The target was tRNA threonylcarbamoyladenosine biosynthesis protein TsaE.

Target sequence: MKQKILLKSVEETAALASAFAPLLSAGNTILLNGAVGAGKTYFARELISTCLHDINALEDIPSPTFTLVQTYELKNVDIWHADLYRLSSLSEIYELGLDTAFDTAVCLLEWPNRLGEMLPKNALTLNFDITEEDFREISLCWKDVMWDTIVKNALKGFNNEKS

Starting minibinder: NNSSDDEDEKYRFILDEFTARDPKDPNISYTVILSLNLRTGIYAAELDRFVGPGELEVRVRYLFRDKDDATVSFDDFIAFVRKAAQ

Predicted starting complex, target first:
């Protein structure tokens, strides 16, 4: 399954992230592929910010440079955000508990290729590309049918926010 | 497996802890904990946000390794929480 979306502004990237946020639950993993500056971190932070709605102080919390993982334990969902570029070794996955988080949390993984076969086979992949006009094009790719409804509803919500 | 949880707990070392109230909203409070897992060498900066009398709304953890990876010191993290609480 594949879907492509053209994002013409950071506000549209945020709108897509906000549309996904309420549809995700434990066991959902999103893989964020793309070059530096392609919008991966911004998408992840906007998704988390939507889940943190009404927590203004947390929006101002600085993101520590070179953190391995940030976790957000909410009333109805746990969210893990990991930048796998910074891994020293694959054993850190077990030391951090990321392997169990794939089953118990929403996981947003930047630079997922570092994990190879350890990645959940049921993940949704977002590929971020920068166009010649400096827009973003996101290719959504998945194999597990559970994403059919989630992606459909996210795109419906995204299009409503644009109109 | 409960036995791995018990092993992690005995290696958890609390480096610092404090609580503060949000000055803009007295119904909001924060607990901040900095800890080190002595087995793995991984630091955890934990912020618990409470709304009302003890209702945990969210817990945020930042996991990082050693002082070179922790460019945000505990003092900086505390200063951030205090500023947000001003």
């Amino acid at each position: 399954m594949k879907q492509k979306i053209l994002l013409k502004s950071v506000e549209e990237t945020a709108a897509l992230a906000s549309a996904f946020a309420p549809l995700l639950s434990a066991g959902n993993t999103i893989l964020l592929n793309g070059a530096v500056g392609a919008g991966k971190t911004y998408f992840a932070r906007e998704l988390i910010s939507t889940c943190l709605h009404d927590i203004n102080a947390l929006e101002d919390i600085p993101s520590p440079t070179f953190t391995l993982v940030q976790t957000y334990e909410l009333k109805n969902v746990d969210i893990w955000h990991a930048d796998l570029y910074r891994l020293s070794s694959l054993s850190e996955i077990y030391e951090l508990g990321l392997d169990t988080a794939f089953d118990t949390a929403v996981c947003l993984l930047e630079w997922p290729n570092r994990l190879g076969e350890m990645l959940p086979k049921n993940a949704l992949t977002l590929n971020f590309d920068i166009t010649e006009e400096d827009f973003r094009e996101i290719s959504l790719c998945w194999k597990d049918v559970m994403w059919d409804t989630i992606v459909k509803n996210a795109l419906k919500g995204f299009n409503n926010e644009k109109s | 497996n409960n036995s791995s949880d018990d092993e992690d707990e005995k290696y958890r070392f609390i480096l610092d802890e404090f609580t503060a109230r949000d000055p803009k909203d007295p119904n909001i409070s924060y607990t901040v904990i900095l800890s080190l897992n002595l087995r793995t060498g991984i630091y955890a900066a934990e912020l618990d946000r409470f709304v009302g009398p003890g209702e945990l709304e969210v817990r945020v953890r930042y996991l990082f390794r050693d002082k070179d990876d922790a460019t945000v010191s505990f003092d900086d993290f505390i200063a951030f929480v205090r500023k947000a609480a001003q």

All structures and effects on binding described here were computed, not measured.

## Candidate 1: E57L/R59V

In the binder's fourth strand, E57 lay against target I55, while R59 packed on target E73 and paired with its backbone. The substitutions were expected to reduce affinity greatly. V59 kept the backbone hydrogen bond but lost the packing, and L57 only grazed target L74. Either loss could have been responsible.

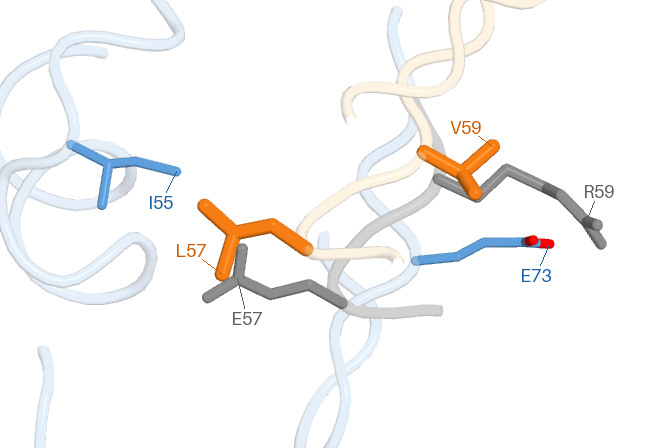
E57L/R59V near target I55 and E73, with old side chains gray, new ones orange and target residues blue. Here and below, any dashes link polar atoms that lie close in one sampled model; only those that persist from model to model count as bonds in the text.

## Candidate 2: V58A

Binder V58, on the same strand, sat against target I55, L58 and L74. With alanine there, predicted affinity was far lower, and no reliable bound arrangement emerged. A lone methyl group probably could not fill this hydrophobic patch.

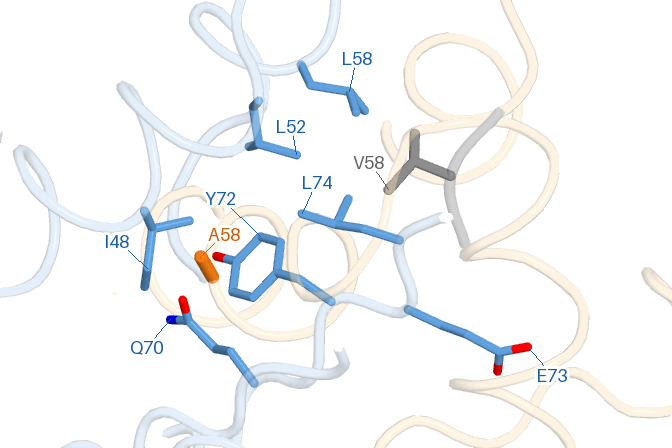
V58A, overlaid on the earlier pose, near target L52, L58, Y72 and L74.

## Candidate 3: V58A/F80Y

V58A was paired with a substitution at F80, in the binder's second helix, which touched target D60, I61 and P62. By the model, this candidate was much less likely to bind. Its placement was again uncertain, and since V58A alone had done as much, the tyrosine could not be judged.

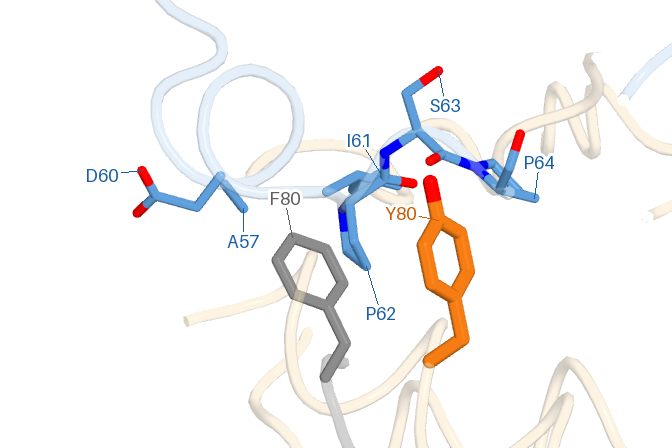
F80Y, overlaid on the earlier pose, near target D60, I61 and P62.

## Candidate 4: Y30W/L47G

Binder Y30, in the second strand, brushed target A57, and L47, in the third, rested on target I61. Predicted affinity was about the same. W30 reached target L58 while G47 made no lasting contact, so a gain may have offset a loss.

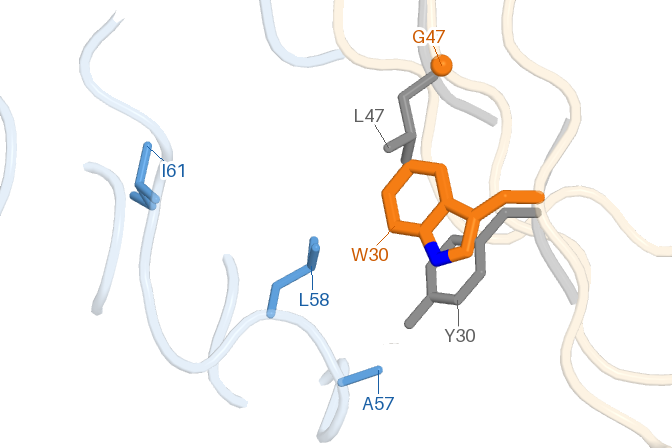
Y30W/L47G near target A57, L58 and I61.

## Candidate 5: R49V

R49, in the binder's third strand, leaned on target I55 and L58. Valine was expected to enhance affinity greatly, and this candidate became the running best. V49 only skimmed target L58, but binder I42 gained contact with target L68, and the salt bridge to target K75 passed from binder E55 to E57. Removing a long, charged side chain from a hydrophobic patch may have let the binder settle better.

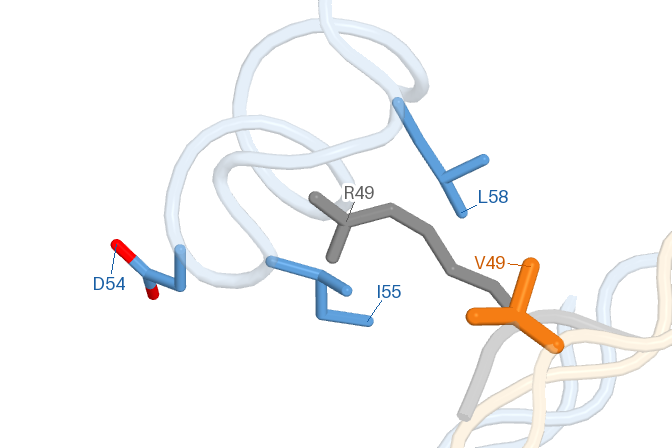
R49V near target D54, I55 and L58.

## Candidate 6: L47M/R59Q

In the running best, now carrying R49V, binder L47 lightly touched target L58 and I61, and R59 had added a salt bridge to target E73. The substitutions left predicted affinity essentially unchanged. M47 packed against target I61, and Q59 kept both packing and backbone pairing with E73. That salt bridge seemed dispensable, unless methionine compensated.

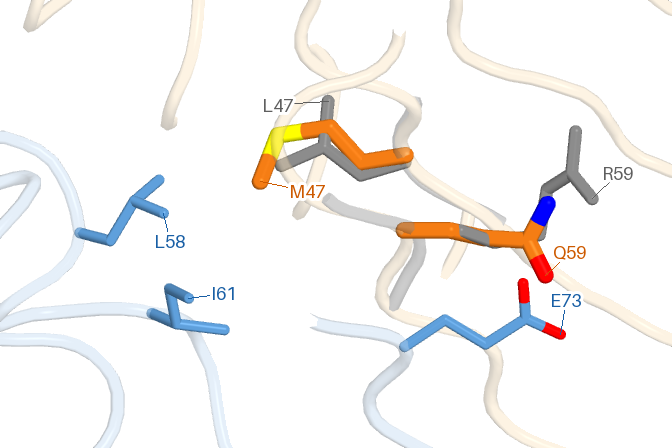
L47M/R59Q near target L58, I61 and E73.

## Candidate 7: V58A/R65A

Binder V58 still contacted target I55, L58 and L74, and loop residue R65 formed salt bridges with target E92 and E95. Predicted affinity fell sharply. A58 made only glancing contacts, and A65 touched target L68 but could form no salt bridges. The earlier result for V58A suggested that it could account for the drop, leaving the cost of R65A unknown.

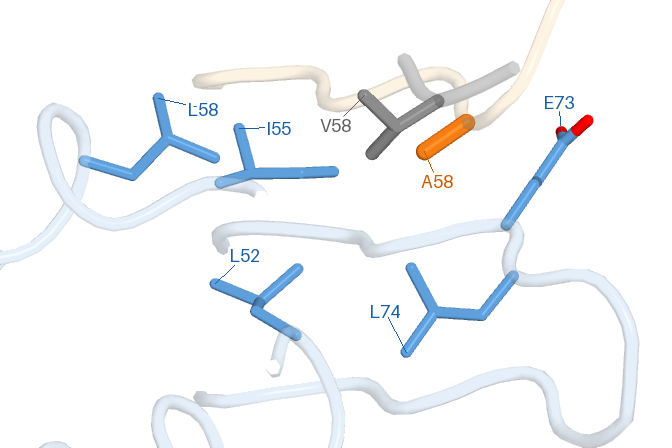
V58A near target I55, L58, E73 and L74.

## Candidate 8: F64Y/F80A

F64, in the binder's fourth strand, lay on target P64, F66 and T67, while binder F80 covered target L58, D60, I61 and P62. This candidate was more likely to bind, by the model, and became the running best. Y64 stayed on F66 and T67 and hydrogen-bonded to the backbone of target T65, while A80 retained only P62. The added hydroxyl or the reduced bulk might have helped, but neither substitution was tried alone.

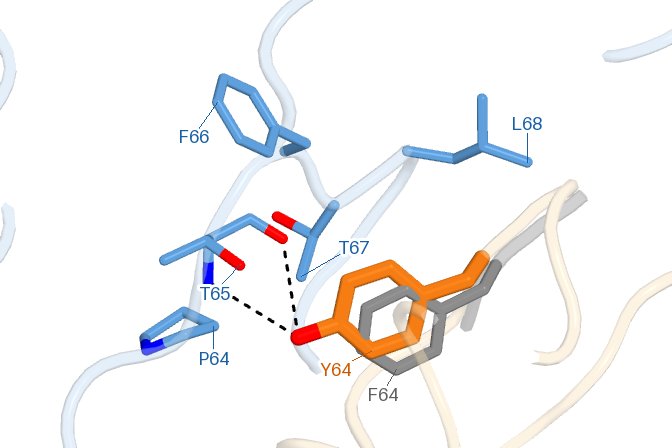
F64Y near target P64, T65, F66 and T67.

## Candidate 9: Y62F

The running best now carried R49V/F64Y/F80A. Its Y62 hydrogen-bonded to the backbone of target P62 and nestled among target P64, T67, Q70 and Y72. Phenylalanine was expected to make little difference to affinity. F62 lost the hydrogen bond, kept the packing and added target I61, suggesting that the ring mattered more than the hydroxyl.

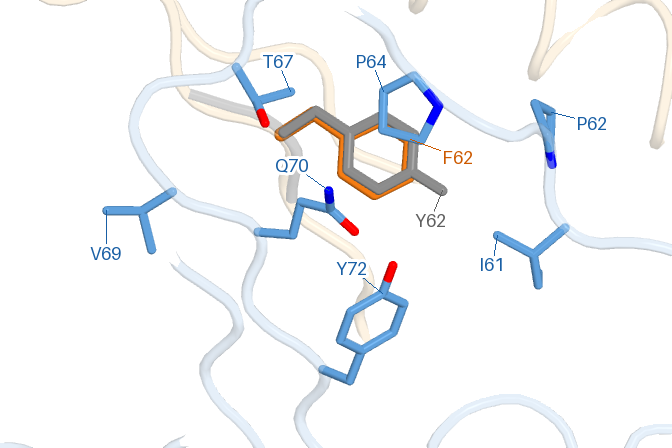
Y62F near target P62, P64, T67, Q70 and Y72.

## Candidate 10: I42V

I42, in the binder's third strand, touched target L68 and L96. Predicted affinity held steady with valine. V42 reached the same leucines, so the extra carbon of isoleucine appeared unnecessary.

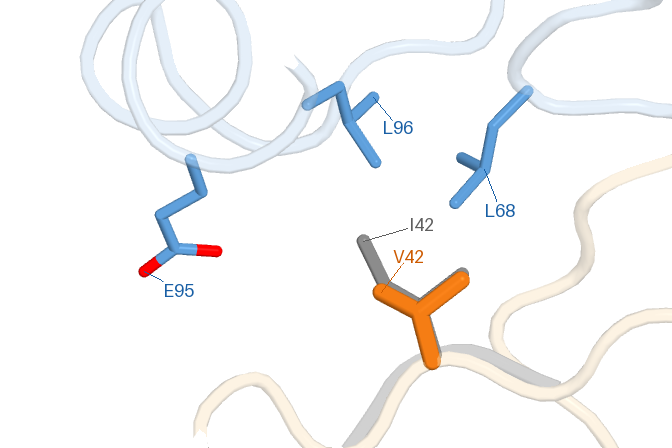
I42V near target L68, E95 and L96.

## Candidate 11: R59H/Y64Q

Binder R59 engaged target E73 through backbone pairing, packing and a salt bridge, while binder Y64 bonded to target T65 and packed on F66 and T67. The pair was expected to reduce affinity substantially. H59 lost only the salt bridge, whereas Q64 barely reached the target loop, and binder Y62 lost its hydrogen bond to target P62. Because Q59 had been tolerated, the missing ring at position 64 was the likelier cause, though this was not isolated.

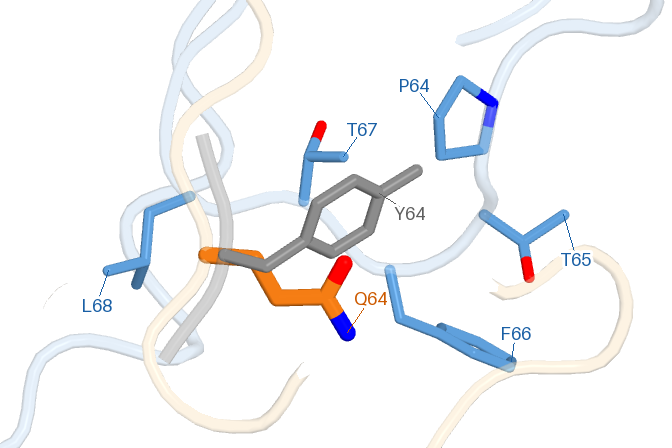
Y64Q near target T65, F66, T67 and L68.

## Candidate 12: E17K/I33T

Binder E17 and I33, in the first and second strands, had no persistent contact with the target. The model found this candidate about as likely to bind as the running best. K17 and T33 also stayed clear of the target, which probably explained the lack of effect.

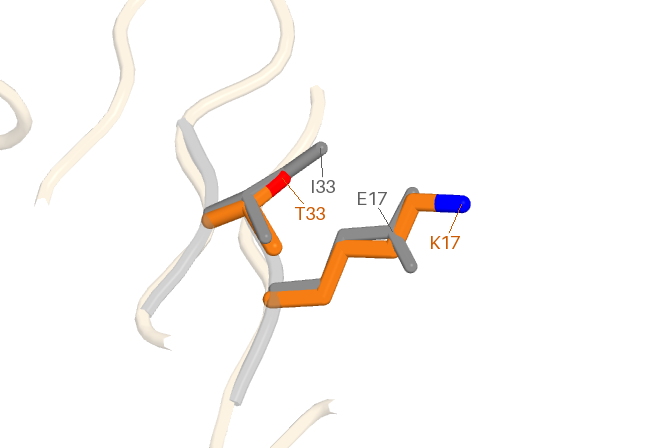
E17K/I33T, with no target residue near enough to draw.

## Candidate 13: L36K

L36, in the binder's second strand, also lay outside the interface. Lysine brought no appreciable change in predicted affinity. K36 found no partner on the target, so its charge presumably had little to act on.

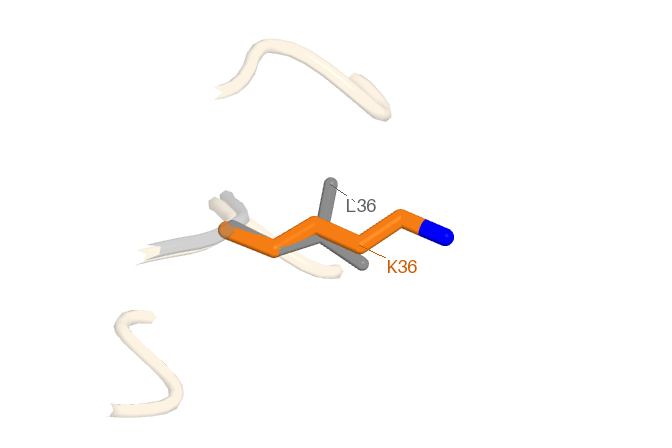
L36K, with no target residue within drawing range.

## Candidate 14: I42L/D69E

Binder I42 rested on target L68 and L96, and D69, in the second helix, grazed target F66. Predicted affinity was comparable after the substitutions. Both new side chains kept those contacts, as might be expected from such similar chemistry.

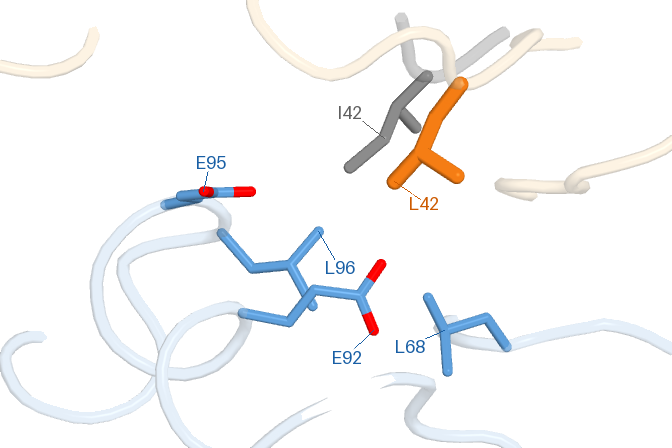
I42L near target L68, E92, E95 and L96.

## Candidate 15: S4L

S4, in the binder's first helix, did not consistently touch the target. Leucine was expected to leave affinity much as it was. L4 just reached target T100, probably burying too little surface to matter.

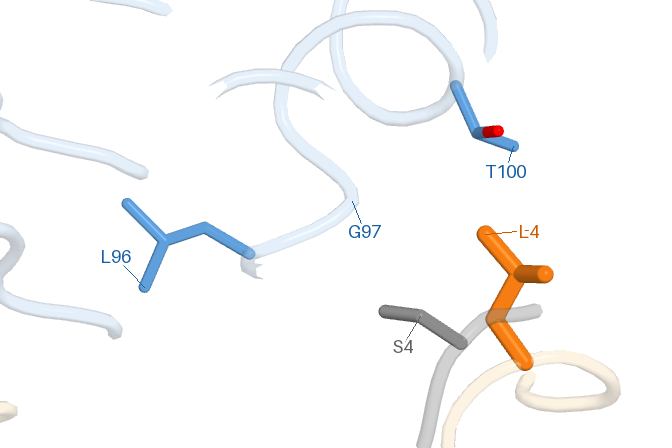
S4L near target L96, G97 and T100.

## Candidate 16: I28L

I28, in the binder's second strand, packed against target A57. By the model, binding was about equally likely with leucine. L28 brushed target N56 instead, suggesting that this peripheral contact contributed little.

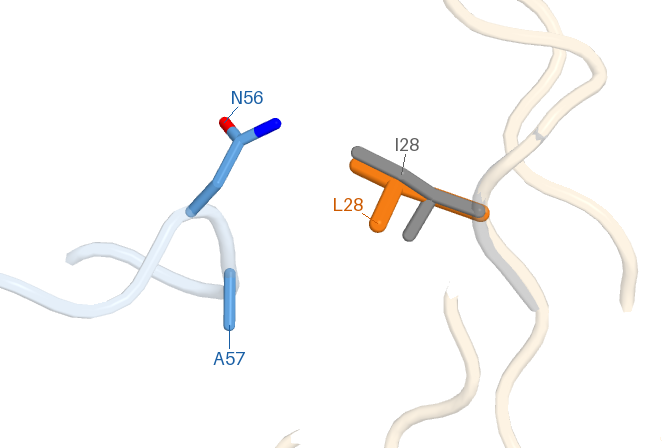
I28L near target N56 and A57.

## What the predictions favored

The best design overall was candidate 8, carrying R49V/F64Y/F80A, with a confidently modelled interface and far higher predicted affinity than the start.

Final sequence: NNSSDDEDEKYRFILDEFTARDPKDPNISYTVILSLNLRTGIYAAELDVFVGPGELEVRVRYLYRDKDDATVSFDDFIAAVRKAAQ

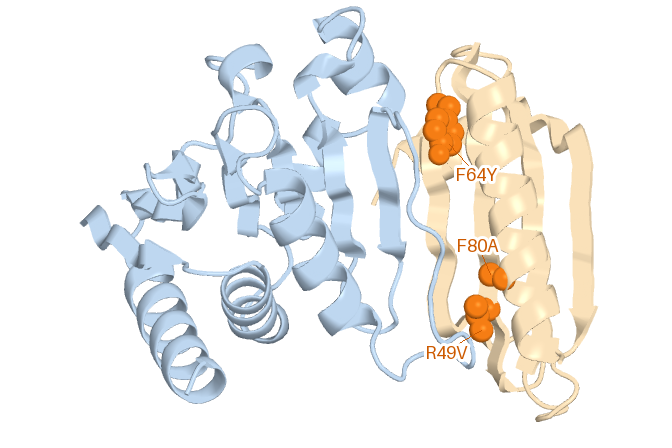
The final complex, with the target pale blue, the binder pale orange and side chains differing from the start as orange spheres.

The predictions favored a binder strand paired with target L68 to E73 through the backbones of binder R59, R61 and L63. Along it, position 58 needed hydrophobic bulk, supplied by valine, against target I55 and L74. Aromatic rings suited positions 62 and 64 beside the target loop from P62 to T67, with either tyrosine or phenylalanine serving at 62.

Around this strand, the model preferred valine to arginine at binder position 49, and accepted alanine at 80 alongside tyrosine at 64. Isoleucine, valine or leucine at 42 could cover target L68 and L96. Binder E55, R61 and R65 supplied complementary charges to target K75, E73 and E92, though their individual worth was untested.

The clearest substitution to avoid was V58A. The pairs E57L/R59V and R59H/Y64Q were also strongly disfavored, and substitutions away from the interface offered no predicted gain.